Designing a nanobody against an Imm6 family immunity protein

The target is an Imm6 family immunity protein from Bacillus haynesii, possibly a single domain of it. The site is mostly helical and mixes aromatic, aliphatic and charged side chains.

Target sequence: MDNIFLDNLKDEVKVGFVLTVAERVFSVISKDDERYPEGREALNKSWLWVESYAVTGDDLYELIDDNADFTGISEFAEEEEDLNIARLWSLLVDAVAYTSWEAYKKRKSKIFTTSVRGY

Starting nanobody, the binder: QVQLVESGGGLVQPRGSLRLSCAASGFTISGLLMSWYRQAPGKEREMVSTITFSGSIINYSDSVKGRFTISRDNAKNTVYLHMNSLKPEDTAVYYCNAFYKSDSPWGQGTQVTVSS

Computed backbone of the complex, before any changes:
Amino acid sequence: MDNIFLDNLKDEVKVGFVLTVAERVFSVISKDDERYPEGREALNKSWLWVESYAVTGDDLYELIDDNADFTGISEFAEEEEDLNIARLWSLLVDAVAYTSWEAYKKRKSKIFTTSVRGY
Amino acid sequence: QVQLVESGGGLVQPRGSLRLSCAASGFTISGLLMSWYRQAPGKEREMVSTITFSGSIINYSDSVKGRFTISRDNAKNTVYLHMNSLKPEDTAVYYCNAFYKSDSPWGQGTQVTVSS
């Protein structure tokens, strides 16, 4: 019996709600902001996981904090001097980190139930 | 050196309270989803609670909802678990964890024992 599909629907609905709120938060950031493309990419890839699992939790985590270059959207929250804008970036980080965490959990569950088939 | 150190465990009577702390060093918890897990003897480690960077997303396992409260102080690089209405089934070693890709750091744990 494969209950992963039903569990995924529950998790995806919760993540979808979180991402919907994150989209409203992100709409406050100007499209002319030089950081906008990275925030937009992080949300787009988070939605790709919800819609089709086309990205992994690792792919999402690297958008938050890429240790190789010390870049990612978490730096936007930490470096921003306007506390209101920093809060907006931190809420975006929250949404993407939550999605990444759910993606890791789903991958571990899928490995246990479908590991023989691979990919 | 990356390290998480849990503290605040101990022996407590049923319906008692404890406050656990998790201090991080060698890295910042800013940006990271932080978690508390627990492991009772002979059982698998299970999630207790998670908290995101700004605290806007918090999860609890069903067994602790309404009784436990997770919080964080990013400036002090510390995560907390305030445990109320403790039950004998809460007896376990409690671990803090930083979600850091596939290789998430763990602490050594702190023992919580609720006498029956």

Residues are numbered sequentially along each chain, without an antibody numbering scheme. All structures and binding effects here are model predictions, not experimental findings.

At the start, the binder's CDR2 lies against target D94, its L33, M47 and T50 meet target W101, and its CDR3 reaches target Y61 and Y104. Each step makes substitutions in the binder and is compared with the template, the best design so far.

What does S102G do in CDR3? Predicted affinity is about unchanged, and the template stays. The serine's backbone hydrogen-bonds to target Y104, whereas glycine only grazes it, so that bond seems to matter little.

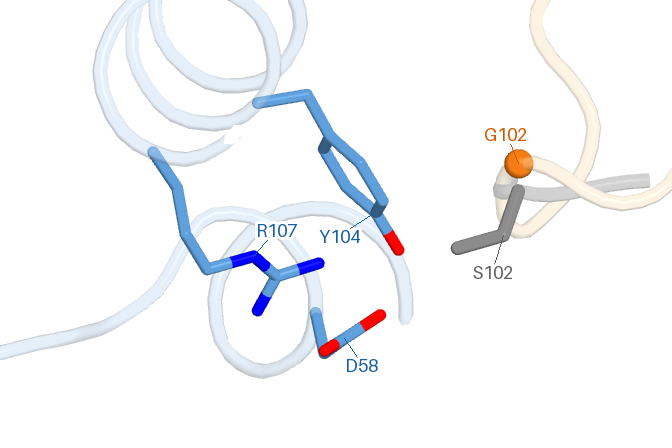
S102G with target D58, Y104 and R107, showing the old side chain in gray, the new one in orange and target residues in blue. Dashes in these pictures mark polar contacts in a single prediction; the discussion ignores those that don't recur across predictions.

How do L32V in CDR1 and T52R and I57H in CDR2 fare together? Predicted affinity falls sharply, and no reliable pose emerges. In the template, L32 touches target Y61, T52 hydrogen-bonds to target D94, and I57 rests against target V18, D94 and Y98. Crowding or lost hydrophobic contact could be responsible, but no single substitution can be blamed.

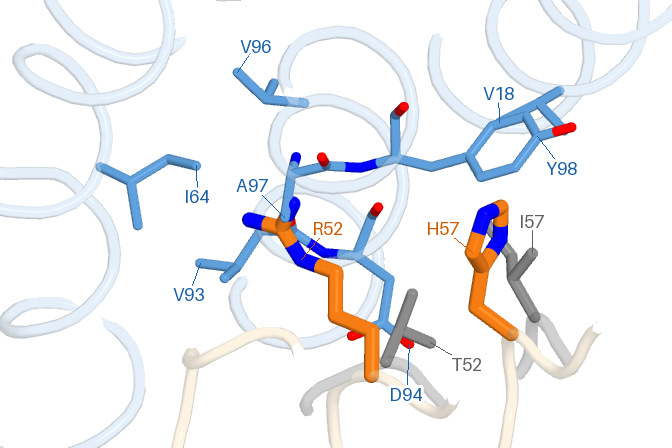
I57H and T52R laid onto the template's pose, with target V18, D94 and Y98.

What happens with K101W in CDR3? It underperforms in silico. Lysine lies along target Y61 and forms a salt bridge with target E62, while tryptophan contacts target D58 instead. A flexible cation may suit this acidic area better than a rigid ring.

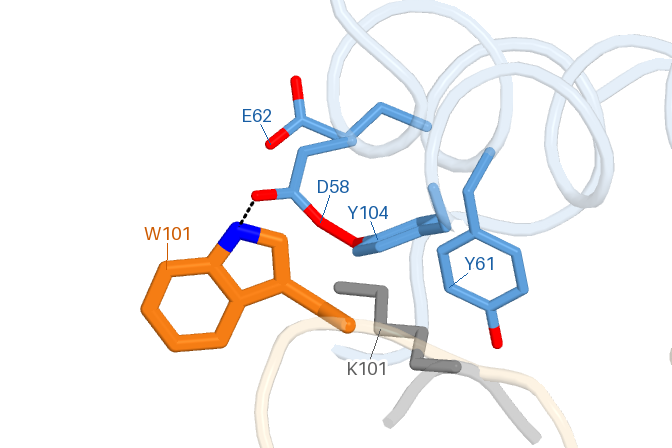
K101W with target D58, Y61, E62 and Y104.

What about N59E in CDR2? It is predicted to strengthen binding and joins the template. Asparagine only brushes target K14, Y98 and W101. The longer, charged glutamate forms a salt bridge with K14 and a hydrogen bond to Y98, which probably outweigh the like charge of nearby target E102. Binder F99 also takes up contact with target Y61 as L32 and Y100 lose it, and binder S54 leaves target S90.

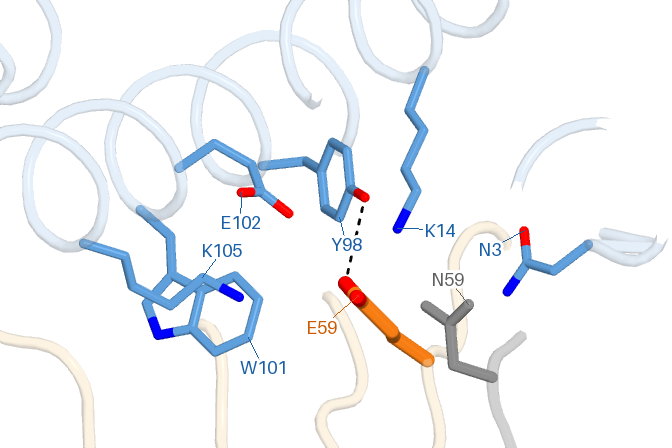
N59E with target K14, Y98, W101 and E102.

How does L33V in CDR1 compare? The calculation disfavors it. Valine keeps leucine's contact with target W101 and adds target A97, while binder S30 gains a hydrogen bond to target E78. Binder L32 replaces F99 against target Y61. The contacts give no clear explanation, though leucine's longer side chain may fit W101 better.

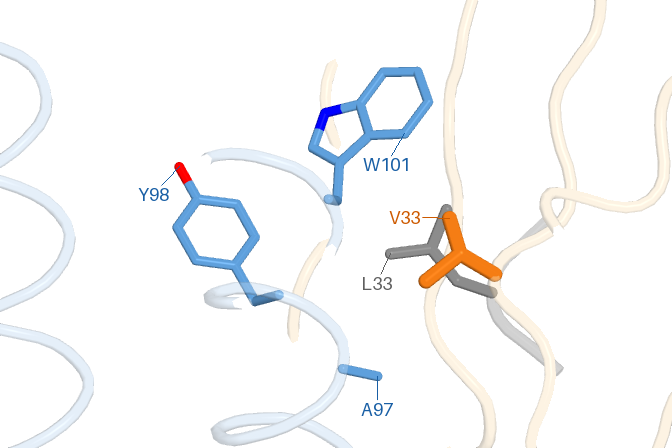
L33V with target A97, Y98 and W101.

What does K101W do now that the binder carries E59? The predicted effect is strongly negative. Lysine leans on target Y61, but tryptophan finds no stable partner. A salt bridge from binder E59 to target K105 and renewed contact between binder Y100 and target Y61 apparently do not compensate.

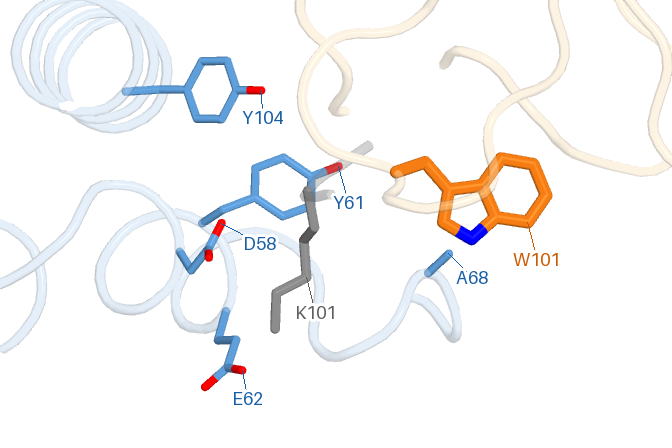
K101W with target D58, Y61, E62 and Y104.

What does T52K do by itself? Predicted affinity drops steeply, and the model cannot place the binder with confidence. Threonine sits against target D94 and hydrogen-bonds to it. Lysine could in principle pair with that aspartate, but the space probably requires a short side chain, which would also fit the earlier result involving arginine.

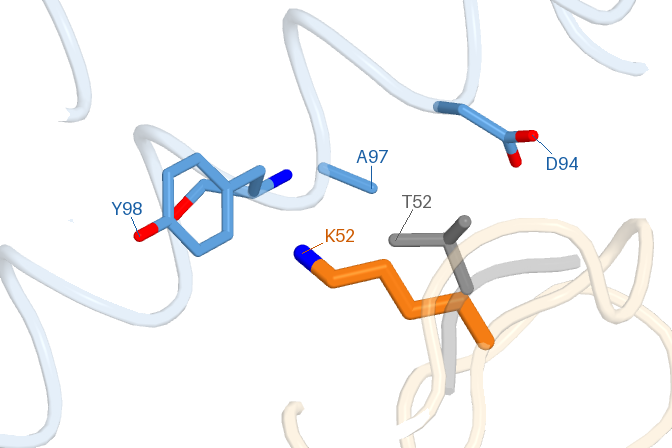
T52K with target D94, A97 and Y98.

What follows from L33A, S56K and S102K, one in each CDR? The set underperforms badly in silico and yields no dependable pose. In the template, L33 contacts target W101, S56 hydrogen-bonds to target D94, and S102 skims target D58 and Y104. Disturbing either of the first two could be costly, but their effects cannot be separated.

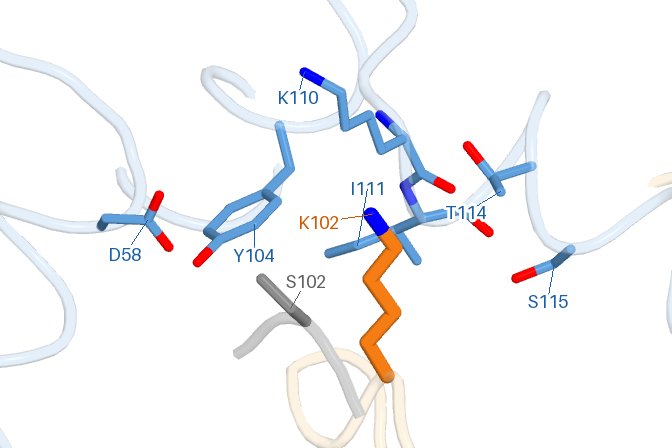
S102K laid onto the template's pose, with target D58 and Y104.

How do G31R in CDR1 and S54A and S56N in CDR2 perform? Predicted affinity rises, the pose shifts, and all three enter the template. Where glycine hardly reaches target V93, arginine contacts target S74 and forms a salt bridge with target E78. A54 gives up serine's side-chain bond to target D94 but keeps the backbone one. N56 preserves serine's bonds to D94, adds one to target S90 and nestles against target L91. Binder G55 gains a backbone bond to D94, and F53 reaches target I64 and A97. The credit belongs to the group.

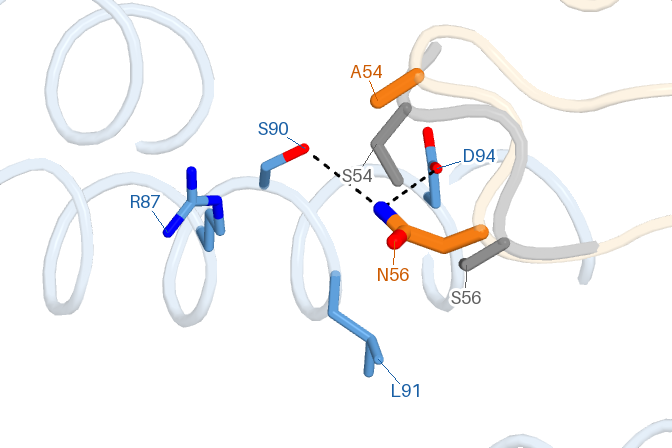
S56N and S54A with target S90, L91 and D94.

What is the effect of F99N in CDR3? It is predicted to weaken binding greatly. Phenylalanine fits among target Y61, S100, W101 and Y104, with a backbone hydrogen bond to Y61. Asparagine retains only W101, although binder R31 picks up a backbone bond to Y61. A small polar group probably leaves this aromatic pocket underfilled.

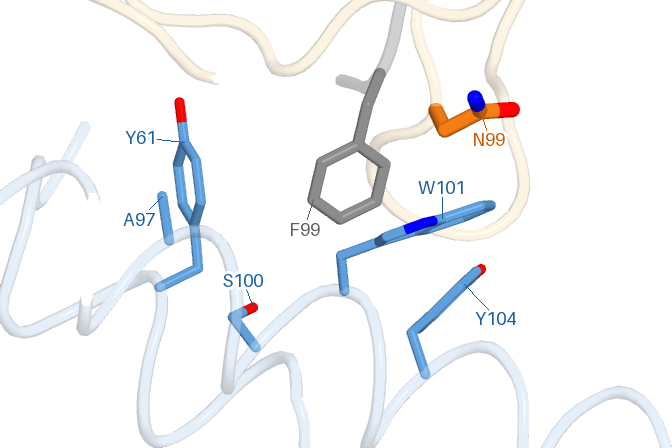
F99N with target Y61, S100, W101 and Y104.

How does the combination of S35Y, G55R and Y100F, spanning all three CDRs, fare? It is strongly disfavored by the calculation. Y35 presses against target W101, which serine scarcely touches, R55 keeps the backbone bond to target D94, and F100 loses most of tyrosine's contact with target Y61. The pose shifts: binder E59 pairs with target K105, but N56 loses its bond to target S90 and F53 leaves target I64 and A97. Added bulk may displace the binder, though the cause is not isolated.

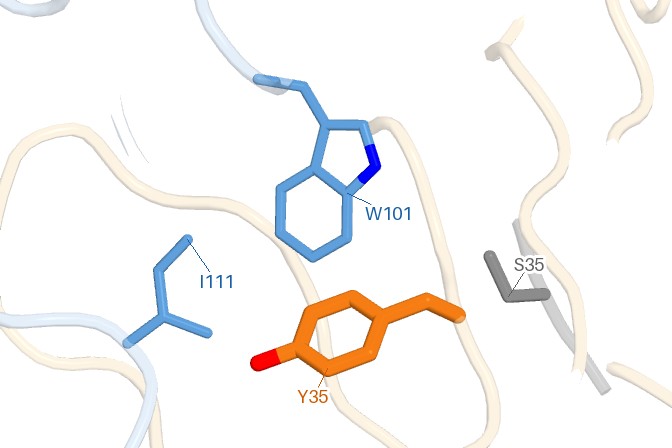
S35Y with target W101 and I111.

What does F53A do in CDR2? It outperforms the template in silico and is carried forward. The ring's contacts with target I64, V93 and A97 disappear, while the backbone bond to target D94 remains. Lost contacts do not explain a gain, but perhaps the loop settles more easily around D94 without the ring.

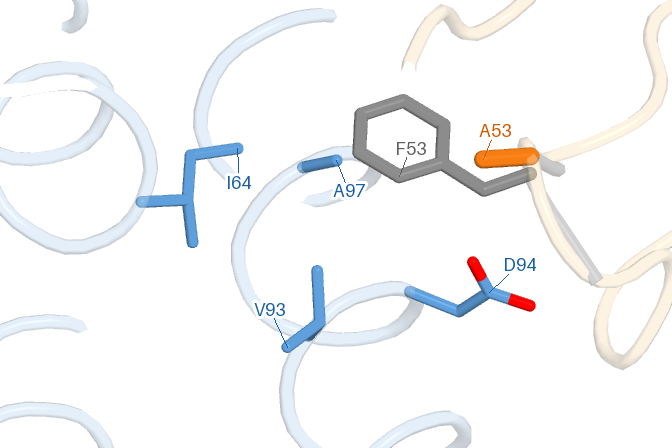
F53A with target I64, V93, D94 and A97.

What comes of combining T52K and A53M in CDR2 with F99Y in CDR3? Predicted affinity falls a long way, with no trustworthy pose. The original residues bond to target D94 and fill the pocket beside target Y61. T52K had a similar effect alone, so this step says little about the other two.

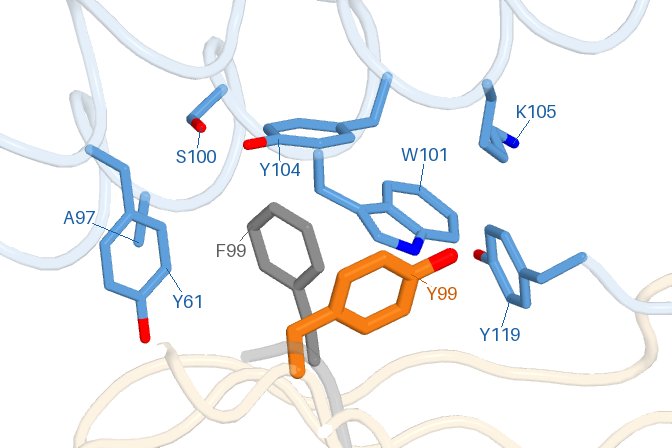
F99Y laid onto the template's pose, with target Y61, S100, W101 and Y104.

How does K101W behave on the present template? The predicted effect is negative. Lysine contacts only target Y61, while tryptophan touches target D58, Y61 and Y104 and hydrogen-bonds to D58 and Y104. Binder Y100 loses Y61, however. The richer contacts do not explain the result, and losing a positive charge near acidic residues may be the cost common to all three backgrounds.

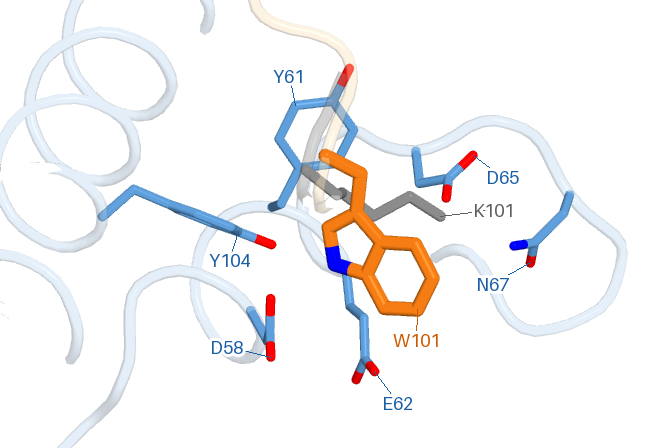
K101W with target D58, Y61, E62 and Y104.

And F99N on this template? It underperforms in silico. Asparagine touches target W101 and Y104 but loses phenylalanine's hold on target Y61 and S100. The penalty is milder than before, and again suggests that the pocket prefers a large ring.

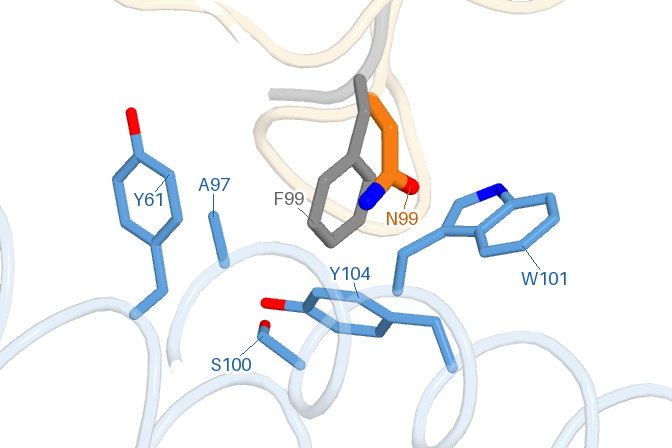
F99N with target Y61, S100, W101 and Y104.

What do T50I in CDR2 and F99Y and S102Y in CDR3 do together? They are predicted to weaken binding. I50 adds target Y98 to threonine's contact with target W101. Y99 still fills the pocket and hydrogen-bonds to target S100 but loses the backbone bond to target Y61. Y102 has no lasting contact, where serine grazes target Y104. As the pose shifts, binder R31 pairs with target E75 and binder Y100 leaves Y61. The loss cannot be assigned to one substitution.

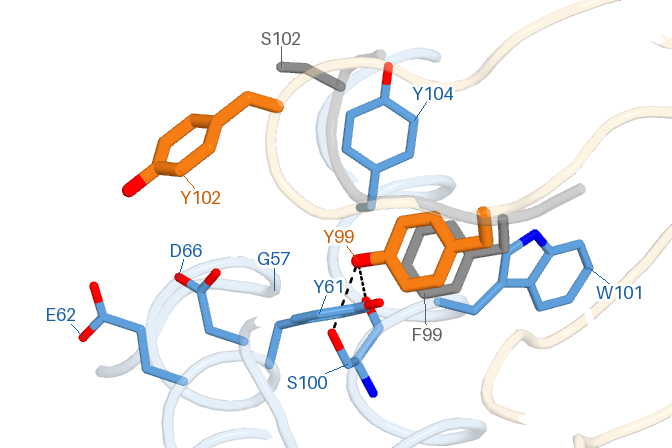
F99Y and S102Y with target Y61, S100, W101 and Y104.

What about T50W alone? Predicted affinity falls sharply. Tryptophan touches target Y98 as well as threonine's partner, target W101, and the pose shifts. Binder R31 gains target S74 and E75, but I57 loses target A95 and E59 loses its bond to Y98. The large ring probably pushes CDR2 out of position.

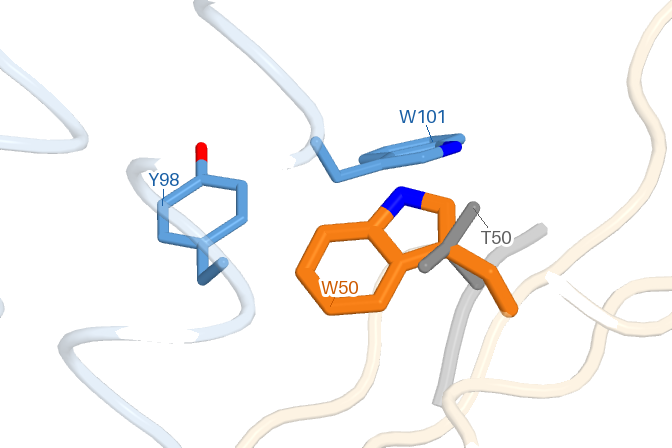
T50W with target Y98 and W101.

What does G55K do in CDR2? The predicted effect is neutral, and the template stays. Lysine keeps glycine's backbone bond to target D94 and adds no contact, suggesting that this position works through its main chain.

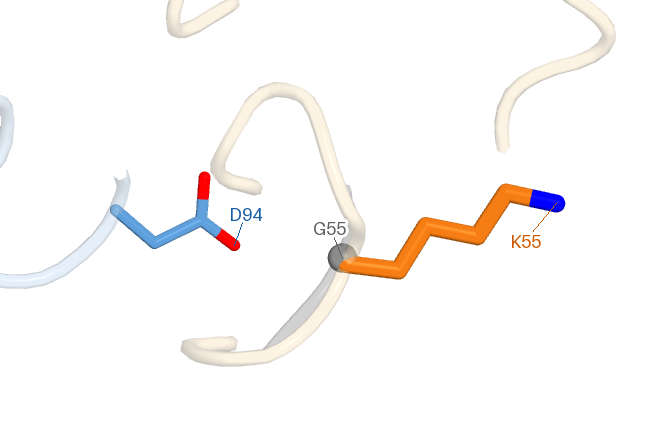
G55K with target D94.

The best design overall carries G31R, F53A, S54A, S56N and N59E. It far outperforms the starting nanobody in silico, and its interface is modelled with confidence.

Final sequence: QVQLVESGGGLVQPRGSLRLSCAASGFTISRLLMSWYRQAPGKEREMVSTITAAGNIIEYSDSVKGRFTISRDNAKNTVYLHMNSLKPEDTAVYYCNAFYKSDSPWGQGTQVTVSS

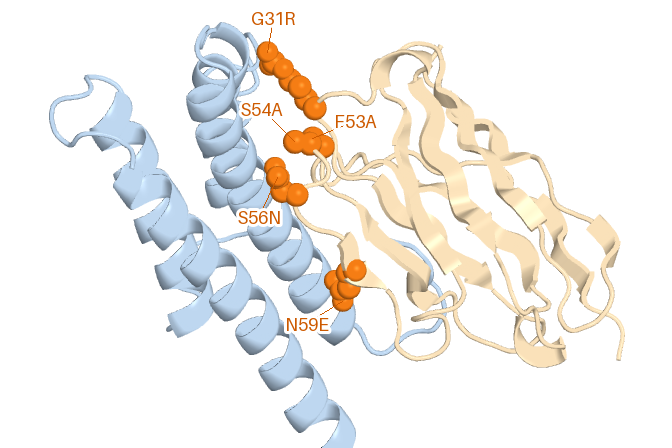
The final complex, with the target in pale blue, the binder in pale orange and side chains that differ from the start as orange spheres.

For this target, the predictions favor a CDR2 loop wrapped closely around target D94, with hydrogen bonds from binder T52, N56 and the backbone of positions 53 to 56. They favor a short polar residue at 52 and alanine over phenylalanine at 53, while 55 tolerates lysine. Binder I57 supplies hydrophobic contact with target V18, A95 and Y98.

Around target W101, they favor binder leucine at 33, compact threonine at 50 and phenylalanine at 99, which also reaches target Y61 and Y104. Complementary charges line the edges: binder E59 pairs with target K14, framework D62 with target K10, and R31 with target E78, although only E59 was tested alone.

The calculations disfavor long cations at binder position 52, tryptophan at 50 or 101, valine at 33 and asparagine at 99. Extra contacts alone are a poor guide here, especially when added bulk disturbs the neighbouring ones.